Researcher: The target is a VapC family toxin from a type II toxin-antitoxin system of Tetrasphaera. Our binder is a nanobody at a mostly helical site that includes a short loop.

Target sequence: MIIETSALVSILLDEPESVRLTRAVSTANRRWLSVANYVEASVVLQRRFGTARLADVDRLCTALQISIRSVTPRMGDLAVQAHVRYGQGSGHPAGLNFGDCFAYALAMDSGQPLLFVGRDFARTDVPAAAW

Starting nanobody: QVQLVESGGGLVQAGDSLRLSCAASGRTFDIGTMGWFRQAPGKERERVASILSIIDRTDYADSVKGRFTISRDNAKRTLYLQMNTLKPEDTAVYYCAAKSLGKWAYWGQGTQVTVSS

Predicted starting complex, target first:
């Protein structure tokens, strides 16, 4: 299971989906997060709360046993292809942003389903994790 | 489907300590956000302390920082509020609360804390 920024932020902010998302992550055999989405989630918290909550991303990864994964050159190529096909400004309704492309790349490279909140990834060919 | 039952309120003297307990039922105790609120006569209900259970993230009102401690016991499914160095202005009805779907949806009936000078 690939976790990405929208899922992490939903849990850390205790948004309506938080409990369902946490349960889905807790039952997965593999729990991977791209380092690009680790950075993105940390920036989201920094923008809203300053430095006070920066440790919360690491605490959540520890609590849910999430492994932070490097971006390889192959994943870089996959992320570029994702942006060409599904990216903002491509004309595609998915409208993936920069961070989304790395989540997509990790899912496709590993063959694992992606856990996400919202509809953008649902309009791509990425396998979706149930929650 | 969350039930919350407070206990441990009472009459104490200024400078004393008191520990409130909240017995909780439900599947979200280990994951979600719980908290303590208080309401003094003629005042609005205010958040005293909260905890996001999955990461043990605690937050406190400025008026209680350094004196009050929120904690939890997963085995007993119990939320605590340790209140040290109590002041007359801490006199209020104290409520245990739990979030559901992003809102403070579940409330206990409250327990009275009275701090005399």
């Amino acid at each position: 299971m690939i976790i990405e920024t929208s899922a992490l932020v939903s849990i850390l902010l205790d948004e309506p989906e938080s409990v369902r998302l946490t349960r889905a992550v807790s039952t997965a055999n593999r729990r991977w997060l791209s380092v690009a989405n680790y950075v993105e989630a940390s920036v989201v918290l920094q923008r809203r709360f300053g430095t006070a909550r920066l440790a919360d991303v690491d605490r959540l990864c520890t609590a849910l046993q999430i492994s932070i994964r490097s971006v390889t050159p192959r994943m870089g190529d996959l992320a570029v292809q994702a942006h060409v096909r599904y990216g903002q400004g491509s004309g595609h309704p998915a409208g993936l942003n920069f961070g989304d492309c790395f989540a997509y790349a990790l899912a496709m490279d590993s063959g694992q389903p992606l856990l996400f909140v919202g509809r953008d990834f649902a309009r791509t060919d990425v396998p979706a994790a149930a929650w | 489907q969350v039930q919350l039952v407070e206990s441990g309120g009472g009459l104490v003297q200024a400078g004393d300590s008191l520990r409130l307990s909240c017995a909780a039922s439900g599947r979200t105790f280990d994951i979600g956000t719980m908290g303590w609120f208080r309401q003094a006569p003629g005042k609005e209900r205010e958040r005293v302390a909260s905890i996001l259970s999955i990461i043990d993230r605690t937050d406190y009102a400025d008026s209680v920082k350094g004196r009050f401690t929120i904690s939890r016991d997963n085995a007993k499914r119990t939320l605590y509020l340790q209140m040290n160095t109590l002041k007359p202005e801490d006199t209020a009805v104290y409520y245990c609360a739990a979030k559901s779907l992003g809102k403070w949806a579940y409330w206990g009936q409250g327990t009275q804390v009275t701090v005399s000078s």

Modeller: The structures and outcomes are all computed, with binding predicted from a model's score for the interface. Numbering is sequential along each chain, not by an antibody scheme. Mutated residues are always the binder's, and the partners they touch are the target's.

Researcher: What do L52F and I55G do in CDR2?

Modeller: Leu52 rests against the target's Leu12 and Asp14, and Ile55 against Asp56, Arg59 and Leu60. Predicted affinity is far lower, with no reliable pose. Added bulk at 52 or lost packing at 55 could be responsible.

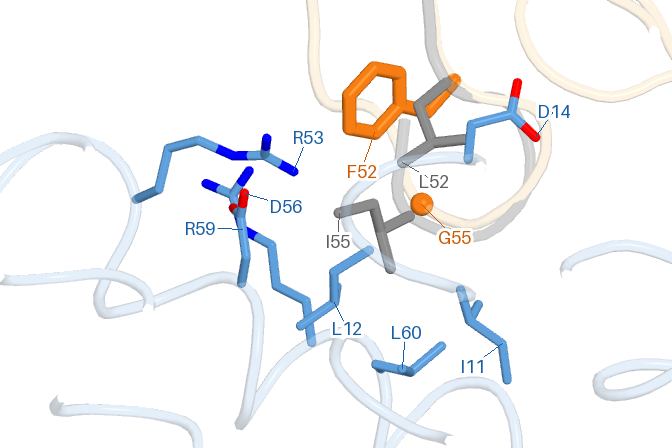
L52F and I55G overlaid on the earlier pose near Leu12, Asp14 and Leu60, with old side chains gray, new ones orange and target residues blue. Here and below, any dashes link polar atoms that lie close in one sampled model; the text follows the consensus of the predictions, so the two can differ.

Researcher: And I31A with R57I?

Modeller: Ile31 in CDR1 lies against Val19 and Thr22. Arg57 in CDR2 salt-bridges to Asp56, hydrogen-bonds to the Ala52 backbone and leans on Arg53, despite like charges there and at Arg59. The variant ranks far lower and cannot be placed confidently. Isoleucine cannot make those polar bonds, and alanine offers less packing.

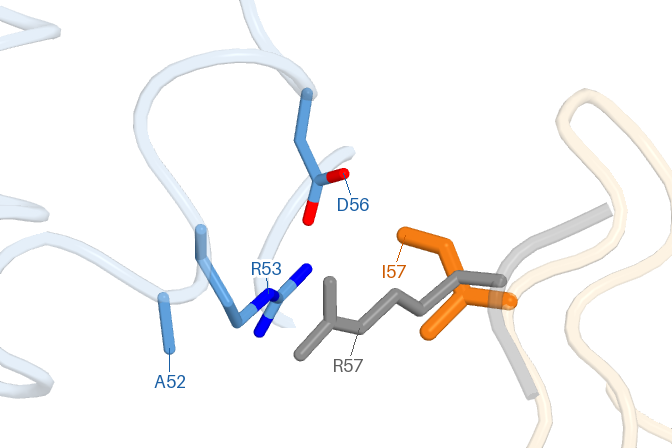
R57I beside the target's Ala52, Arg53 and Asp56.

Researcher: What about I55V and K99F?

Modeller: Ile55 sits on the helix carrying Leu60, while Lys99 in CDR3 grazes Asp14. This is a much poorer predicted binder, its pose uncertain. Valine may be too short, or the lysine's charge may matter near Asp14.

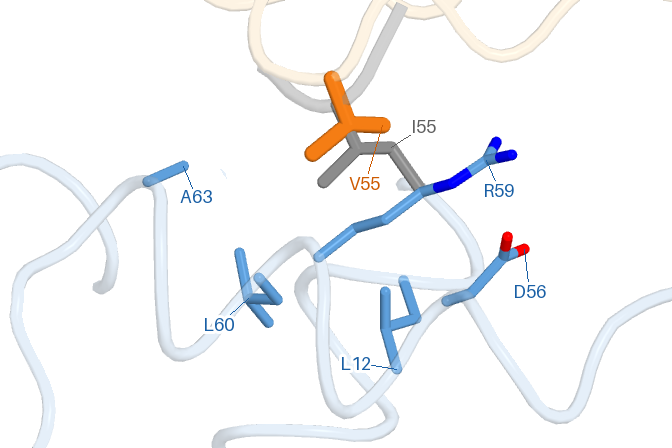
I55V overlaid on the earlier pose near the target's Asp56, Arg59 and Leu60.

Researcher: Suppose we take T28R and R57K.

Modeller: Thr28 only brushes Val19, and Arg57 bonds to Asp56 and Ala52. The pair is far inferior by the score and yields no dependable pose. Lysine keeps the charge but may lack arginine's reach and hydrogen-bonding geometry; T28R could also contribute.

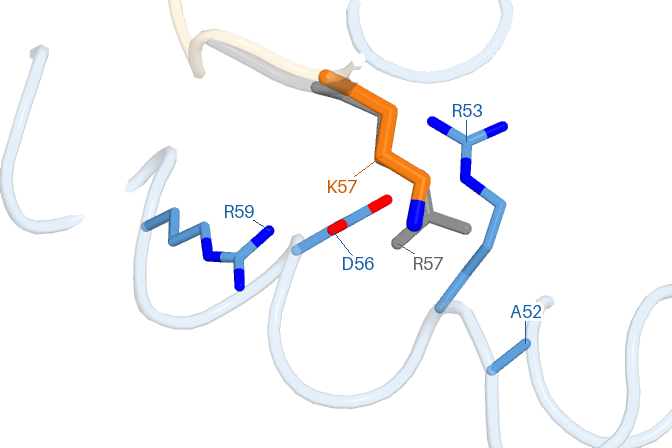
R57K near the target's Ala52, Arg53, Asp56 and Arg59.

Researcher: How do S100Y and L101R fare in CDR3?

Modeller: Ser100 has no lasting contact, and Leu101 rests on Pro16. The variant ranks higher and becomes the running best. Tyr100 still has no steady partner, while Arg101 keeps Pro16 but approaches the like-charged Arg20. These contacts don't explain the gain.

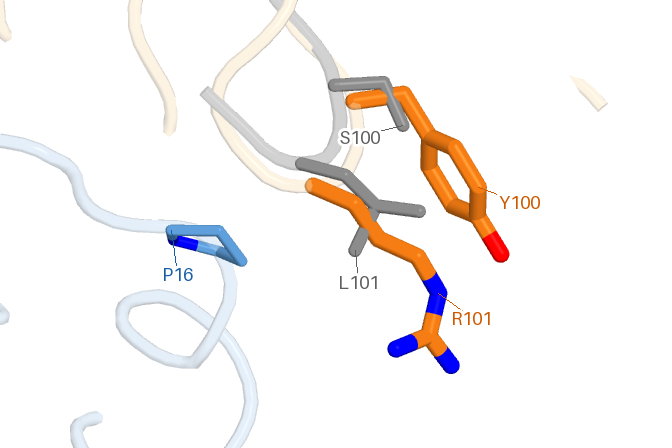
L101R and S100Y with the target's Pro16.

Researcher: What about I55V with G102L?

Modeller: Ile55 contacts Asp56, Arg59 and Leu60; Gly102 skims the loop of Asp14, Glu15 and Pro16. We expect a much weaker binder, and its placement is unreliable. Valine is again a suspect, though leucine might crowd the loop.

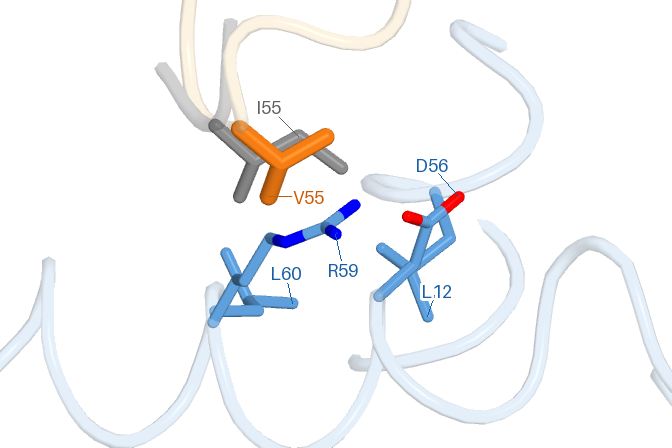
I55V near the target's Leu12, Asp56, Arg59 and Leu60.

Researcher: And F29D with the reversion R101L?

Modeller: Phe29 in CDR1 has no steady partner, and Arg101 sits on Pro16 near Arg20. Predicted affinity is higher, so both join S100Y in the running best. Asp29 grazes Val19, and Leu101 lightly touches Pro16. The binder's Ile31 loses Val19 and Thr22, but its Asp30 gains a salt bridge to Arg23. That bridge may help, as may removing the repulsion with Arg20.

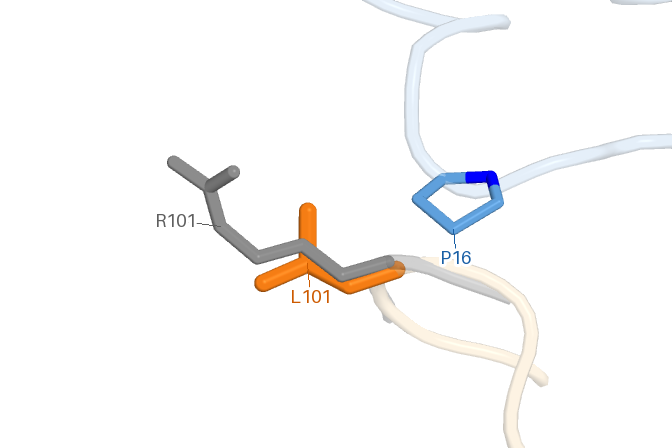
R101L beside the target's Pro16.

Researcher: What happens with I54Q and R57D?

Modeller: Ile54 nestles against Leu60 and Leu64, and Arg57 pairs with Asp56. The variant ranks far lower, without a trustworthy pose. A polar group on a hydrophobic patch and an acid facing Asp56 are both plausible costs.

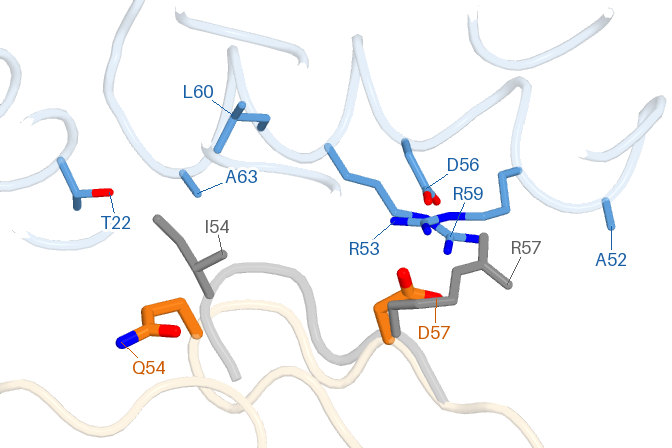
R57D and I54Q overlaid on the earlier pose near the target's Asp56 and Leu60.

Researcher: And D30R with L52I?

Modeller: Asp30 bridges to Arg23, and Leu52 lies against Leu12 and Asp14. By the score, this is far inferior. Arg30 now faces Arg23, Ile52 makes only glancing contacts, and the binder's Thr33 loses its backbone hydrogen bond with Asp14. Repulsion and looser packing probably both count.

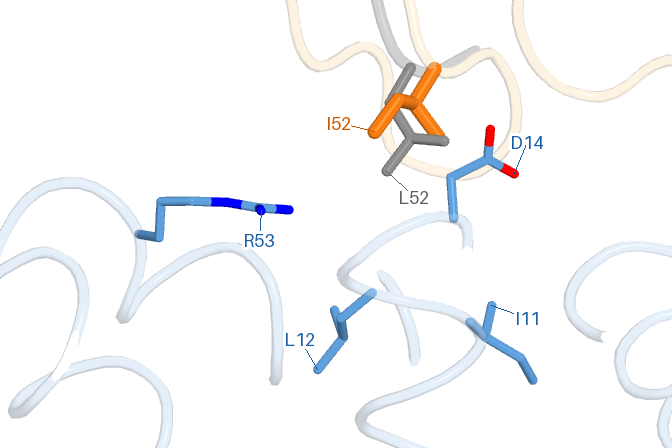
L52I near the target's Ile11, Leu12, Asp14 and Arg53.

Researcher: How about D29Y and I54L?

Modeller: Asp29 just reaches Val19, and Ile54 covers Leu60 and Leu64. It is a poorer predicted binder. Tyr29 brushes Val19 and Arg23, Leu54 trades Leu64 for Ala63, and the binder's Leu52 loses Leu12. Changed branching may disturb the CDR2 fit, though an acid near Arg23 is also gone.

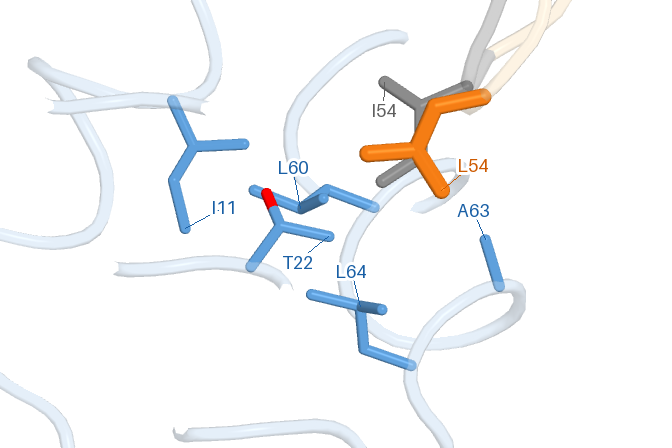
I54L near the target's Leu60, Ala63 and Leu64.

Researcher: What do D30N and G102D give?

Modeller: Asp30 pairs with Arg23, and Gly102 lies lightly against the Asp14 to Pro16 loop. Predicted affinity is much lower. Asn30 only grazes Val19 and Arg23, although the binder's Asp29 takes over the salt bridge. Asp102 presses on Pro16, and its charge may be unwelcome beside Asp14 and Glu15.

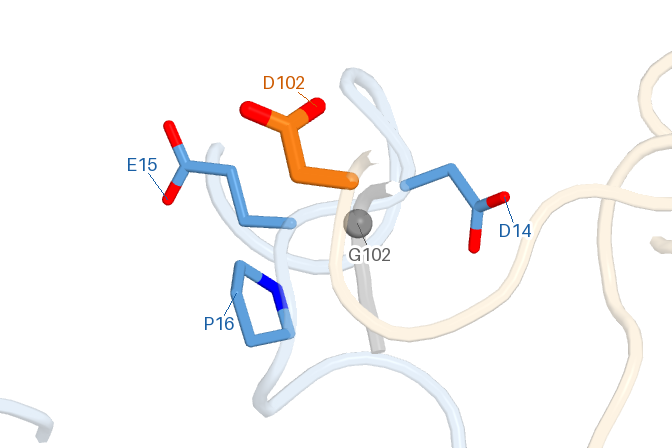
G102D beside the target's Asp14, Glu15 and Pro16.

Researcher: And T33S with S53F?

Modeller: Thr33 in CDR1 hydrogen-bonds to Asp14, including through backbone, while Ser53 in CDR2 has no regular contact. This is expected to be a stronger binder, and both mutations enter the running best. Ser33 keeps the bonds, Phe53 finds no steady partner, and the binder's Lys99 now settles against Asp14. A snugger fit there may help, but neither mutation can be credited alone.

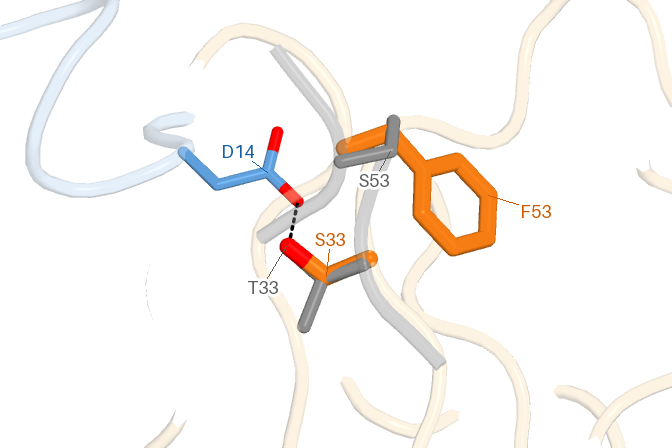
T33S and S53F with the target's Asp14.

Researcher: What about D30L and S33E?

Modeller: Asp30 holds Arg23, and Ser33 holds Asp14. The variant ranks far lower. The pose shifts, neither new residue keeps a steady contact, and the binder's Arg57 loses its bond to Ala52. Removing these polar anchors together probably unseats the nanobody.

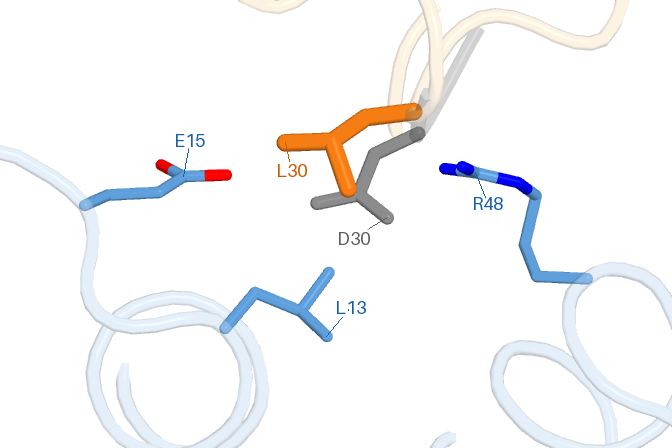
D30L with the target's Leu13, Glu15 and Arg48, the earlier binder overlaid on the variant's pose.

Researcher: And D29E with S33D?

Modeller: Asp29 skims Val19 and Arg23, and Ser33 hydrogen-bonds to Asp14. The result is a far poorer predicted binder. Glu29 keeps the same light contacts, but Asp33 sits against Asp14 without the hydrogen bonds. Acid against acid is the likelier cause.

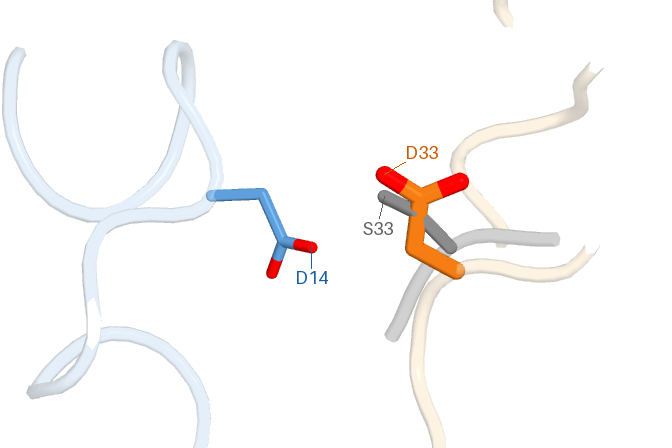
S33D beside the target's Asp14.

Researcher: How do G32R and I54M compare?

Modeller: Gly32 grazes Asp14 and Val19, and Ile54 rests on Leu60 and Leu64. They are inferior by the score. Arg32 lies against Val19 and Thr22, Met54 adds Thr22 and Ala63, and the binder's Leu101 loses Pro16. Repulsion between Arg32 and the target's Arg23 may outweigh the extra packing.

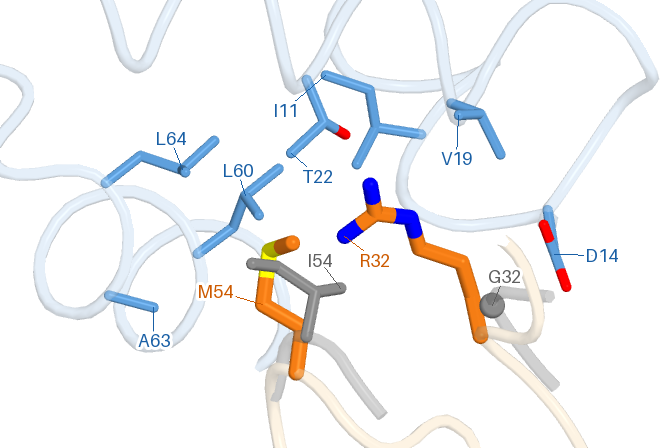
I54M and G32R near the target's Val19, Thr22, Leu60 and Leu64.

Researcher: What about D30T and L101I?

Modeller: Asp30 bridges to Arg23, and Leu101 leans on Pro16. We expect a far weaker binder, with no convincing pose. Threonine cannot form the salt bridge, which fits the other replacements at 30, though isoleucine may also sit awkwardly on Pro16.

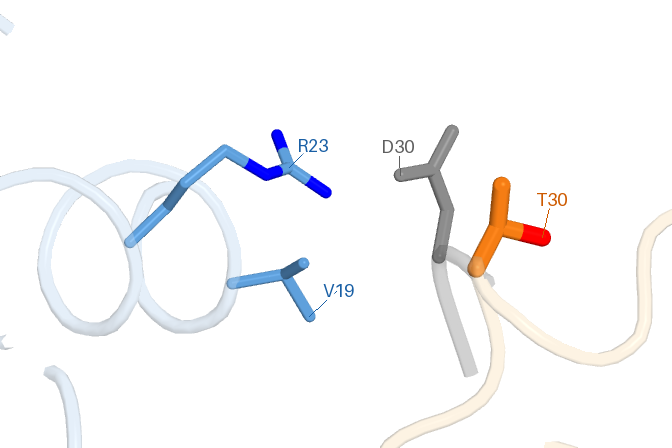
D30T overlaid on the earlier pose near the target's Val19 and Arg23.

Researcher: And L52F with I55M?

Modeller: Leu52 touches Leu12 and Asp14; Ile55 touches Asp56, Arg59 and Leu60. The variant ranks lower. Phe52 swaps Leu12 for Ile11, while Met55 reaches Leu12 and makes a backbone hydrogen bond with Arg59. The binder's Lys99 gains a salt bridge to Asp14, but its Arg57 loses the Ala52 bond. The larger side chains may nudge CDR2 out of its preferred fit.

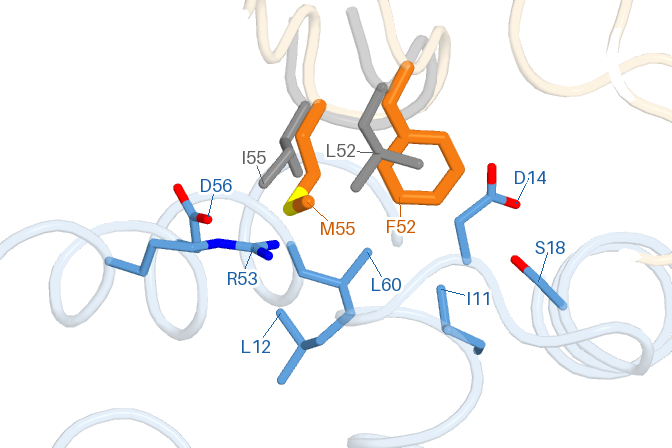
I55M and L52F near the target's Ile11, Leu12, Asp14, Asp56 and Leu60.

Researcher: Which design is best overall?

Modeller: The one carrying F29D, T33S, S53F and S100Y. It ranks far higher than the start, and its predicted interface is confident.

Final nanobody: QVQLVESGGGLVQAGDSLRLSCAASGRTDDIGSMGWFRQAPGKERERVASILFIIDRTDYADSVKGRFTISRDNAKRTLYLQMNTLKPEDTAVYYCAAKYLGKWAYWGQGTQVTVSS

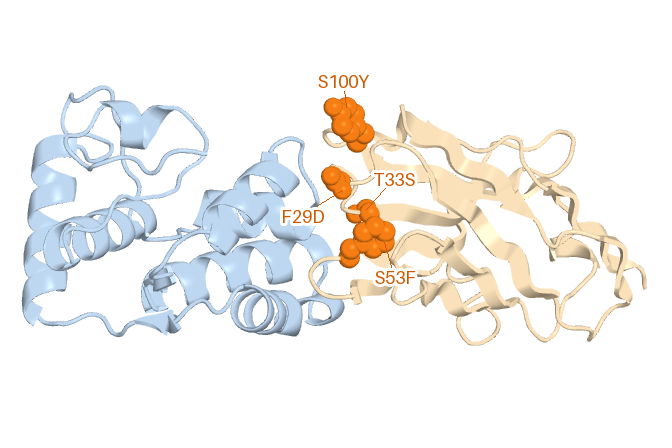
The final complex, with the target pale blue, the binder pale orange and side chains that differ from the start as orange spheres.

Researcher: So what does this target want from a binder?

Modeller: The predictions favor an acid at binder position 30 for the target's Arg23, a small hydroxyl side chain at 33 for Asp14, and arginine at 57 for Asp56 and the Ala52 backbone. They favor aliphatic packing of a particular shape, with the binder's Leu52 on Leu12, its Ile54 and Ile55 around Leu60, and its Leu101 on Pro16, while its Lys99 rests on Asp14. They disfavor acids facing the target's Asp14 or Asp56, added positive charge near Arg23, a side chain at binder position 102, and even conservative swaps at 52, 54, 55 and 57. Because the mutations come in pairs, each of these preferences is an inference.